The target is a SnoaL-like domain-containing protein from Sphingomonadaceae.

Target sequence: MSDADFKVEIPDHLWKKQFSSETVMSAQEMIDFNLEHSRKFMEGDFDGIMAESITDDAVWEFYPNRIRITGKEALRRYHEINYGVVIEQIDPRNGEDTREYYSTTTSPNMLAHEFSCVYTRKDGSTFRGYTNAVIPFANGKMCGERIYLDKDMAEWFEEGMGEEFFNLPGVERF

Starting minibinder sequence: GLRLMEKQYKIGDYVIFIYIVPDDDDPEDVKVQIWVYKKEKDGRLKPQKRTKFVKEDGKLVEI

A model of the two together, with the target as the first chain:
């Protein structure tokens, strides 16, 4: 059995970037950076997200949907629409915090979060959705995100983003 | 791995986010951020106050 039989070609889009980056961020640096990105998101600072949080060539991917988002216009639109969806879920009078946070893990230039939350569908029904979000870093910034969702969460995501989003240049199924 | 804790508290028109982050250098040290927002009639969150604390000598010290 030769070594050629076991070679795996790794796509360049995210995986190789984090390994080829000369900057190696510490766990604390990545967590602090990602929290500041979250602040910009919660405050609707999309200019700050695009300019400060992510690399110019950042890539967002969703699984099991197999959706990939690239390019400044599509990524900005993703954040804008996702903001509207997330803010609608936050109702000061809607009772208890349903978020369950399981873990945050790090490796060189990579941060991953595991959590679940209760989400509401457009028909008013609810479900607990589970997420594992993997955030690679390159050159001191987030260079994308690989987001792994359960089936209900994946359907909810597509419903929330809306049909027109999936027709934008830079949004593709792969 | 490290454990990030995020909690949301809702009181009146206010939403409070609490983030607790362990410090890599000392497992008993934590950083705490508290973000206070008011949810406006248009549905947006308007920031009211953000504070940061670090644990020092058994006390939370604002930074």
């Amino acid at each position: 059995m030769s070594d050629a039989d076991f070679k795996v070609e790794i796509p360049d889009h995210l995986w190789k970037k984090q390994f080829s980056s000369e900057t190696v961020m510490s766990a604390q640096e990545m967590i602090d950076f990602n929290l500041e990105h979250s602040r910009k998101f919660m405050e609707g600072d999309f200019d700050g997200i695009m300019a400060e949080s992510i690399t110019d060539d950042a890539v967002w991917e969703f699984y099991p949907n197999r959706i990939r988002i690239t390019g400044k216009e599509a990524l900005r639109r993703y954040h804008e629409i996702n903001y509207g969806v997330v803010i609608e879920q936050i109702d000061p009078r809607n009772g208890e915090d349903t978020r369950e946070y399981y873990s945050t893990t790090t490796s060189p230039n990579m941060l991953a979060h595991e959590f679940s939350c209760v989400y509401t569908r457009k028909d008013g029904s609810t479900f607990r959705g589970y997420t594992n979000a993997v955030i690679p870093f390159a050159n001191g910034k987030m260079c994308g995100e690989r987001i792994y969702l359960d089936k209900d969460m994946a359907e909810w995501f597509e419903e929330g983003m809306g049909e027109e989003f999936f027709n934008l240049p830079g949004v593709e199924r792969f | 791995g490290l454990r990030l804790m995020e909690k949301q508290y809702k009181i009146g028109d206010y939403v409070i986010f609490i983030y607790i982050v362990p410090d890599d250098d000392d497992p008993e040290d934590v950083k705490v951020q508290i973000w206070v927002y008011k949810k406006e009639k248009d549905g947006r969150l308007k920031p009211q106050k953000r504070t940061k604390f670090v644990k020092e000598d058994g006390k939370l010290v604002e930074i």

Every structure and binding outcome here is a computed prediction, and none has been measured in the lab.

## Mutant 1: K10Q+Y19D

In the starting binder, our running best for now, K10 on strand 1 rests against target P92, and Y19 on strand 2 lies on target L35. Given K10Q+Y19D, the mutant is expected to fall far short of the running best in binding.

No reliable bound arrangement emerges. A plausible cause is that aspartate puts a short, charged side chain against a greasy leucine, though K10Q may contribute.

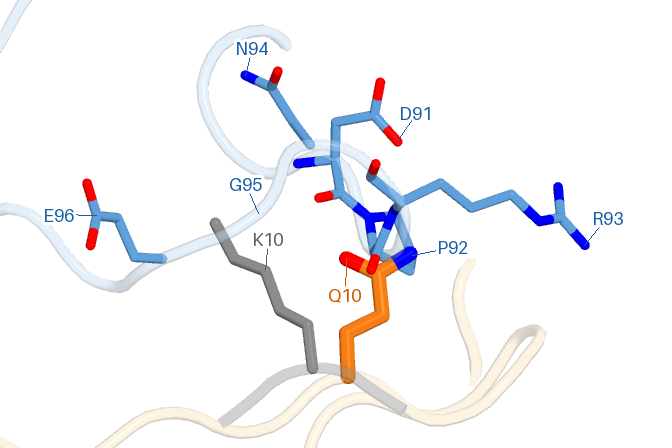
K10Q overlaid on the earlier pose near target D91 to E96, with the old side chain gray, the new one orange and target residues blue. The close-ups each come from a single predicted structure, whose polar contacts are dashed; the text goes by what most predictions agree on, which may be fewer bonds.

## Mutant 2: Y37K+R44M

Binder Y37, on strand 3, lies against target E43 and hydrogen-bonds to it, while binder R44, on strand 4, touches target Y83. Y37K+R44M likely disfavors complex formation strongly.

The binder cannot be placed with confidence. Lysine might seem a natural partner for glutamate, but a flexible chain may be a poor substitute for a ring that both packs and bonds. The swaps cannot be judged separately.

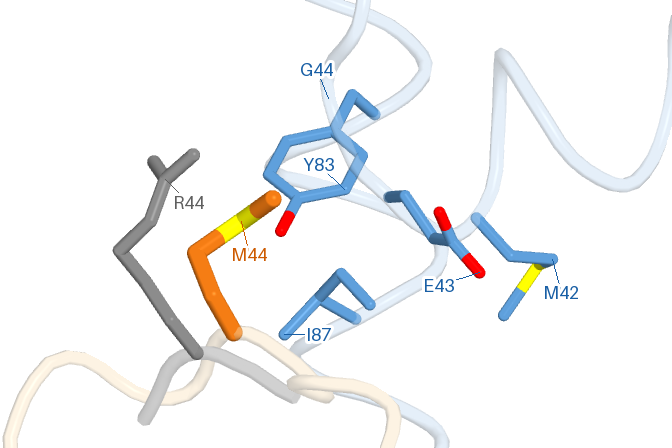
R44M overlaid on the earlier pose, near target E43, Y83 and I87.

## Mutant 3: Y37G+K39L

Binder Y37 pairs with target E43. Along the same strand, K39 hydrogen-bonds to the backbone of target I87 and I90 and leans on I90 and P92. Adding Y37G+K39L should make binding much weaker.

There is no trustworthy pose to inspect. Glycine removes the ring and may loosen the strand, and leucine's side chain cannot donate hydrogen bonds, so either swap could be responsible.

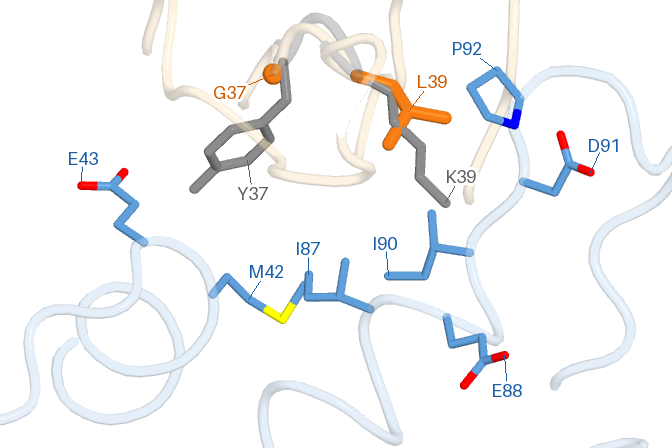
Y37G+K39L overlaid on the earlier pose, near target E43, I87, I90 and P92.

## Mutant 4: Q8M+D13M

Binder Q8, on strand 1, touches target D97 and makes a backbone hydrogen bond with it. D13, in a binder loop, forms a salt bridge with target R93. Q8M+D13M yields a binder predicted to grip the target about as firmly as the running best.

M8 contacts target I90 and D97, and M13 lies along R93. New packing may offset the lost polar bonds, or those bonds may matter little. We keep the starting design.

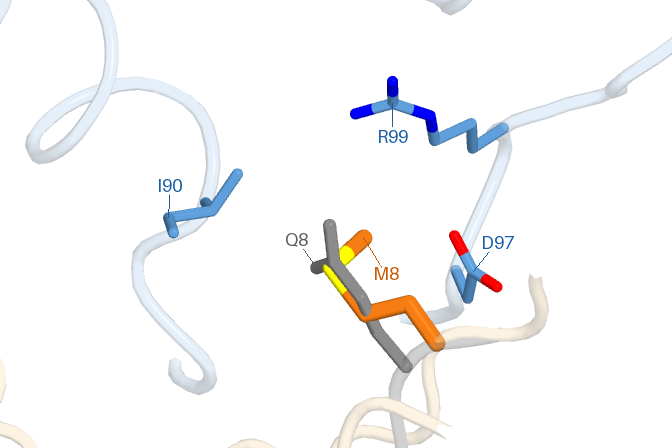
Q8M with target I90, D97 and R99.

## Mutant 5: Q8R+K10W

Both positions face a target loop, where binder Q8 meets D97 and binder K10 meets only P92. Given Q8R+K10W, the mutant is expected to surpass the running best in binding.

R8 retains the backbone hydrogen bond to target D97, although it sits near the like-charged R99. W10 spreads across target I90, D91, P92, G95, E96 and D97. This broader coverage may outweigh the loss of binder K31's salt bridge to target D32 and of binder R44's packing on Y83. Both swaps are carried forward.

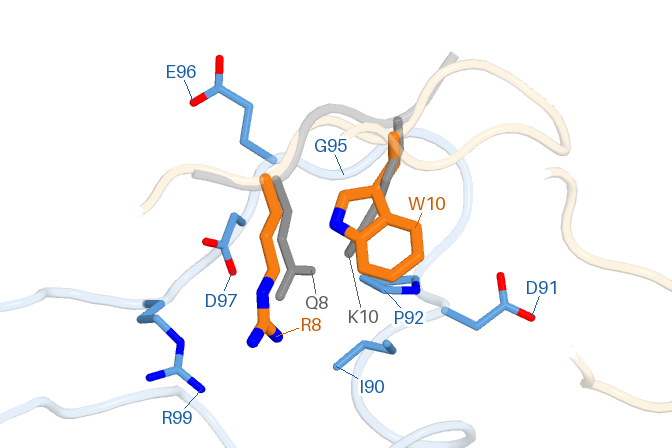
Q8R+K10W with target I90 to P92, G95 to D97, and R99.

## Mutant 6: Y19M+R50K

Binder Y19 covers target L35. In the running best, R50 on strand 4 bridges to target E36 and lies against the like-charged R39. Y19M+R50K likely disfavors complex formation.

M19 still touches L35, and K50 stays on R39 while switching its salt bridge to target E43. Binder L45 gains target I90, but W10 loses D91 and G95, and D13 loses its bridge to R93. The cost may lie in this looser hold on the target loop.

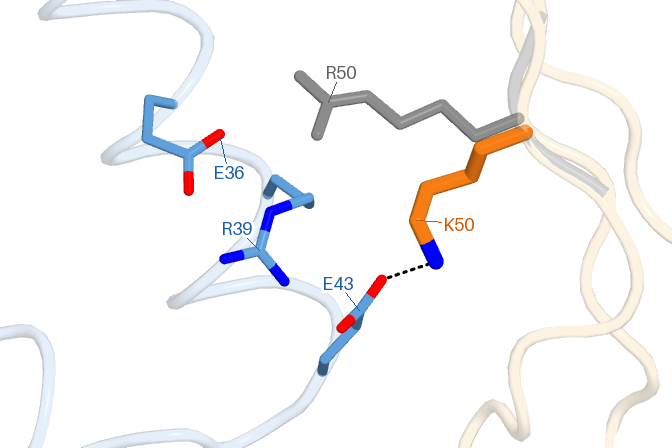
R50K with target E36, R39 and E43.

## Mutant 7: E6K+Y19S

Binder E6, on strand 1, forms a salt bridge with target R99, and Y19 sits on target L35. Adding E6K+Y19S should make binding far weaker.

The prediction settles on no dependable complex. Chemistry suggests trouble at both sites: lysine turns attraction to R99 into repulsion, and serine is too small to cover L35 as a ring does.

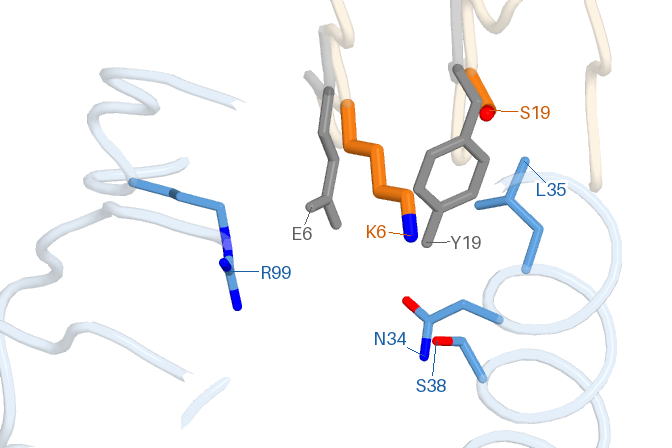
E6K+Y19S overlaid on the earlier pose, near target N34, L35, S38 and R99.

## Mutant 8: L2F+R44Q

Binder L2, in the N-terminal loop, nestles against target helix residues A27, Q28 and I31. Binder R44 only grazes target E43, G44 and Y83. L2F+R44Q yields a binder expected to grip much less firmly than the running best.

F2 keeps leucine's partners, and Q44 brushes Y83. Binder K31 and R50 gain salt bridges to target D32 and E43, while W10 loses G95 and E96, and D13 loses its bridge to R93. These mixed changes do not readily explain so large a drop.

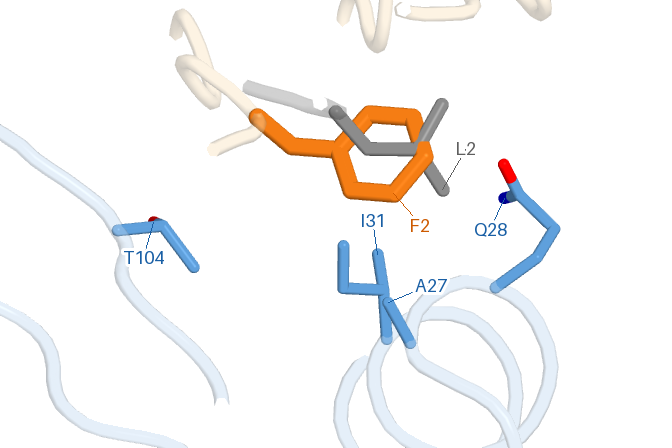
L2F with target A27, Q28, I31 and T104.

## Mutant 9: L2M+R8E

Binder L2 contacts target A27, Q28 and I31, while R8 bonds to target D97, close to R99. Given L2M+R8E, the mutant is expected to bind far less well than the running best.

No convincing pose is found. Glutamate could relieve repulsion from R99, but it also brings negative charge beside the acidic D97, which may matter more. A role for L2M cannot be excluded.

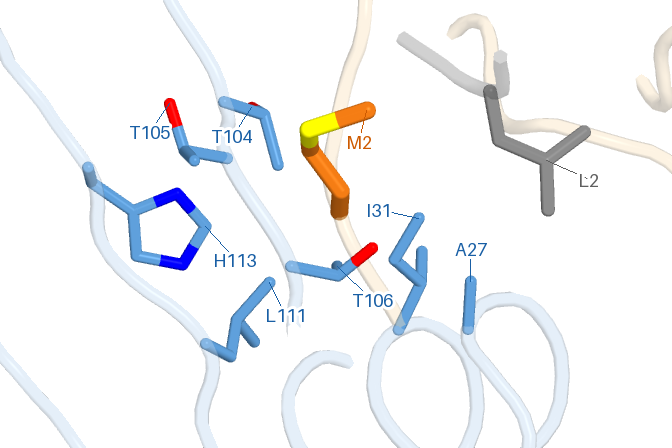
L2M overlaid on the earlier pose, near target A27, I31, T104 and L111.

## Mutant 10: W10K+K39Y

Binder W10 covers the target loop at I90 to P92 and G95 to D97. Binder K39 now touches target D91 and hydrogen-bonds to the backbone of I87. W10K+K39Y likely favors complex formation strongly.

The restored K10 hydrogen-bonds to the backbone of target Q89, D91 and G95 while keeping most of tryptophan's packing. Y39 preserves the bond to I87 and lies against I87, I90, D91 and P92. Binder L45 gains target M42 and I90, though D13 loses its bridge to R93.

Recall that K10 touched only P92 at the start. Its new surroundings, perhaps the Y39 ring in particular, seem to let its amine reach the loop's carbonyls. This mutant becomes the running best.

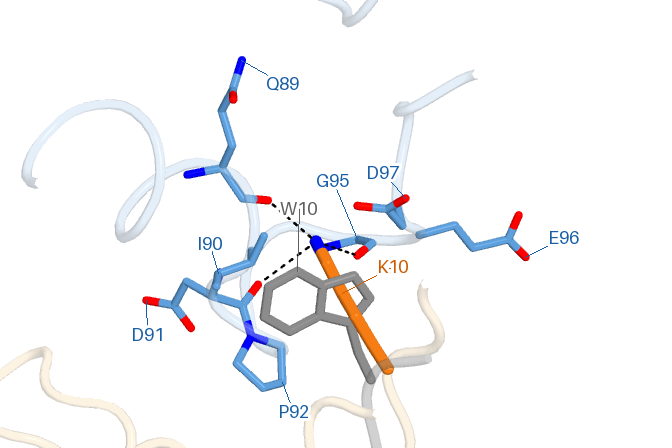
W10K with target Q89 to P92 and G95 to D97.

## Mutant 11: Y19F+R44K

These swaps are conservative. Binder Y19 rests on target L35, and R44 just brushes target Y83. Adding Y19F+R44K should make binding much weaker.

F19 and K44 keep the same partners, but binder E6 loses target Y101 and binder L45 loses M42. The local contacts do not account for the size of the loss; the tyrosine hydroxyl or the arginine may have a less visible role.

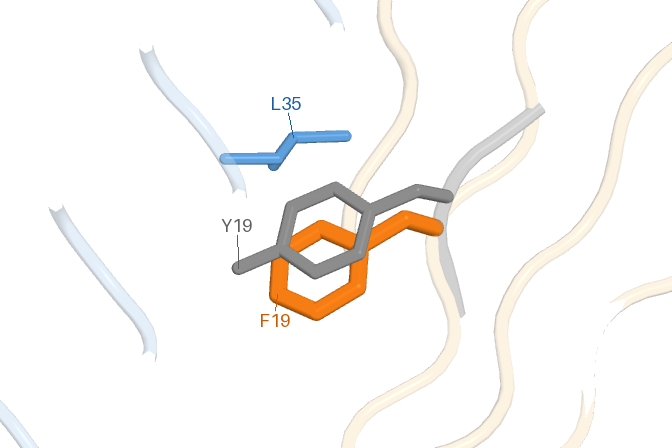
Y19F with target L35.

## Mutant 12: K10W+K41P

Binder K10 bonds to the backbone of target Q89, D91 and G95, whereas K41, in a binder loop, has no lasting target contact. K10W+K41P yields a binder predicted to hold the target far less firmly than the running best.

W10 touches target I90, P92 and D97, but hydrogen-bonds only to the I90 backbone. P41 stays clear of the target, and binder E6, V15 and L45 lose Y101, P92 and M42, respectively. Losing lysine's bonds is a likely cost, and proline may also reshape the binder loop.

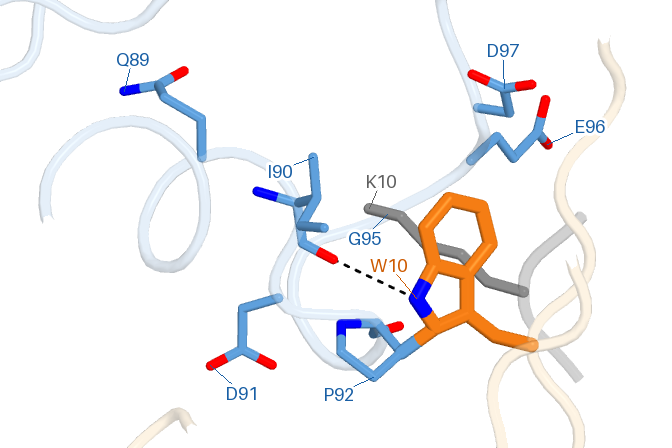
K10W with target Q89 to P92 and G95 to D97.

## Mutant 13: K10W+V54K

Binder K10 engages the target loop's backbone, and V54, on strand 4, has no regular target partner. Given K10W+V54K, the mutant is expected to trail the running best in binding by a wide margin.

W10 again trades lysine's hydrogen bonds for one to target I90, and K54 finds no steady partner. Binder K52 gains a salt bridge to target E36, while L4 loses T104. The recurring loss points toward position 10, although removing a strand-favoring valine could also hurt.

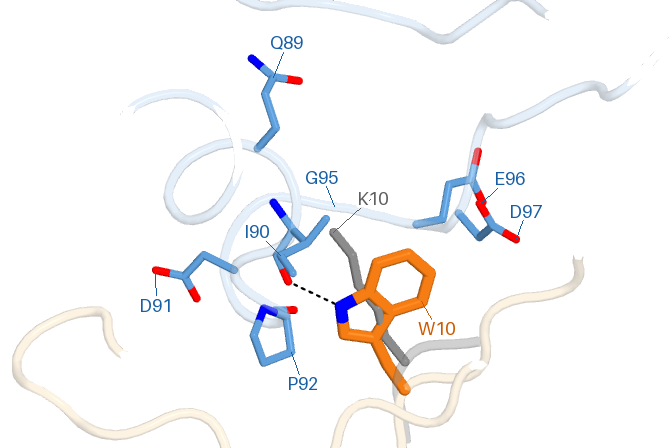
K10W beside target Q89, I90, D91, P92 and G95 to D97.

## Mutant 14: R44K+R50Y

Binder R44 makes glancing contact with target Y83, and binder R50 lies against target R39 despite their shared charge. R44K+R50Y likely disfavors complex formation by a large margin.

The complex is too uncertain to read contacts from. Removing an apparent repulsion is evidently not enough here. Arginines can stack, and R50 may also benefit from the nearby target glutamates, but R44K clouds the interpretation.

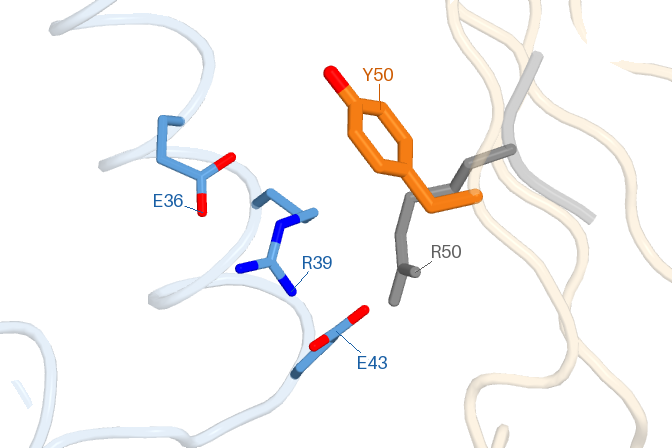
R50Y with target E36, R39 and E43.

## Mutant 15: K10W+P47A

Binder K10 holds the backbone of target Q89, D91 and G95, and P47, on strand 4, presses against target E43. Adding K10W+P47A should weaken binding greatly.

This time no credible pose appears. Alanine offers less surface and less rigidity than proline, which may compound the loss of lysine's amine.

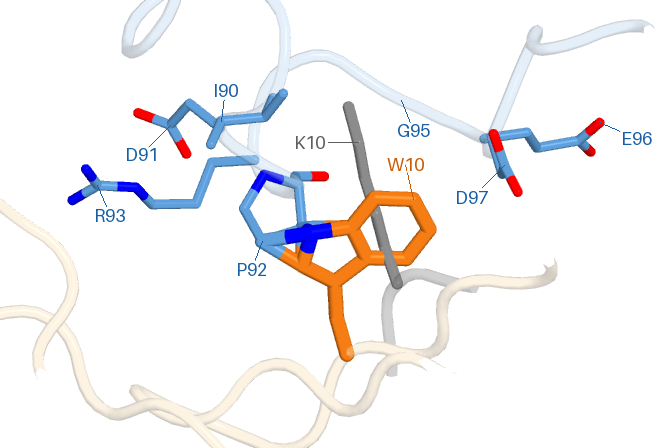
K10W with target I90 to R93 and G95 to D97.

## Mutant 16: Y37L+Y39R

Binder Y37 hydrogen-bonds to target E43. Binder Y39 bonds to the backbone of target I87 and covers I87, I90, D91 and P92. Y37L+Y39R yields a binder whose predicted grip is far weaker than the running best's.

Its placement on the target is unresolved. Leucine cannot supply the hydrogen bond to E43, and arginine probably suits the largely nonpolar patch around I90 less well than a ring.

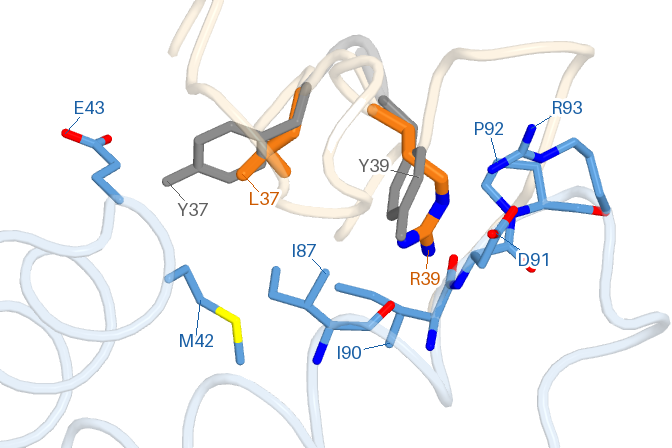
Y37L+Y39R overlaid on the earlier pose, near target E43, I87, I90 and P92.

## Mutant 17: K10W+R44K

Binder K10 bonds into the target loop around D91, while R44 skims target Y83. Given K10W+R44K, the mutant is expected to fall short of the running best in binding.

W10 packs on the loop with only the I90 backbone bond, and K44 grazes target Y83 and I87. Binder R8 regains a backbone hydrogen bond to D97, while E6 loses Y101. The drop is plain but smaller than with Y19F+R44K, suggesting that R44K alone does not explain that mutant's large loss.

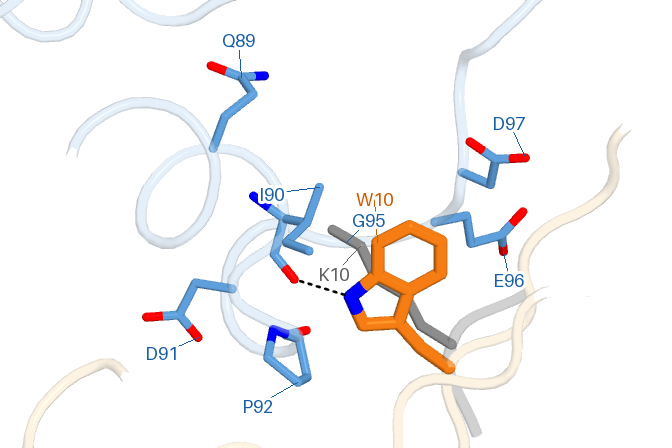
K10W near target Q89 to P92, G95, E96 and D97.

## Mutant 18: M5R+K10W

Binder M5, on strand 1, has no persistent target contact, and K10 bonds to the backbone of target Q89, D91 and G95. M5R+K10W likely disfavors complex formation strongly.

R5 does not engage the target either. W10 touches target I90, P92, E96 and D97 without any hydrogen bond. Every K10W mutant made alongside Y39 fares worse, which suggests a preference for lysine in this setting, although each carries a second swap.

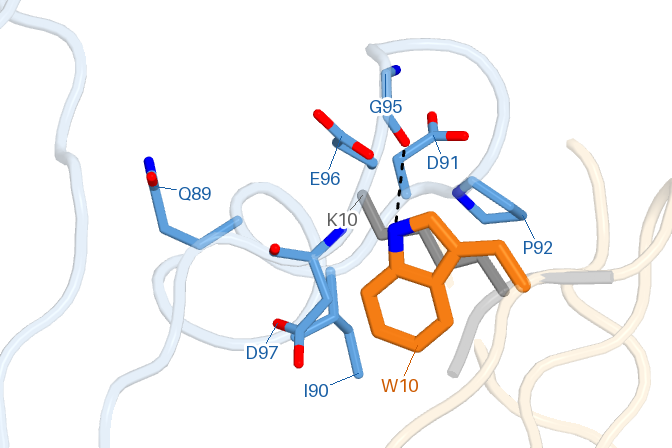
K10W against target Q89 to P92 and G95 to D97.

## What the target wants

The best design overall is mutant 10. It differs from the start by Q8R+K39Y, with lysine back at position 10, and is predicted to bind far better, with a confidently modelled interface.

Final sequence: GLRLMEKRYKIGDYVIFIYIVPDDDDPEDVKVQIWVYKYEKDGRLKPQKRTKFVKEDGKLVEI

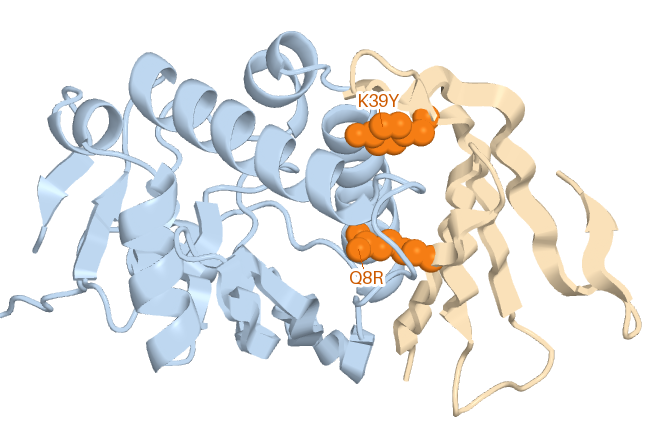
The final complex, with the target pale blue, the binder pale orange and the side chains that differ from the start as orange spheres.

The predictions favor a binder that holds the target's I87 to D97 stretch through both backbone hydrogen bonds and packing. Lysine at binder position 10 supplies an amine for the loop's carbonyls, while tyrosine at 39 covers I87, I90 and P92 and bonds to the I87 backbone. Nearby, binder R8 forms a salt bridge with target D97, and binder E6 with target R99. The bridge from binder D13 appears dispensable.

Along the target's helices, the favored side chains are mostly nonpolar or aromatic: binder L2 and V21 on I31, L4 and Y19 on L35, F17 and L45 on M42, W35 on L35, S38 and R39, and Y37 and P47 on E43. Several of these were never varied, so their case rests on modelled contacts alone.

Because the swaps came in pairs, the cautions are inferences. The predictions argue against reversing the charge at binder position 6 or 8, replacing Y19 or Y37, or pairing tryptophan at 10 with tyrosine at 39. They also favor leaving binder L2, R44 and R50 alone, since every mutant that altered them is predicted to bind less well, even when the swap looked mild.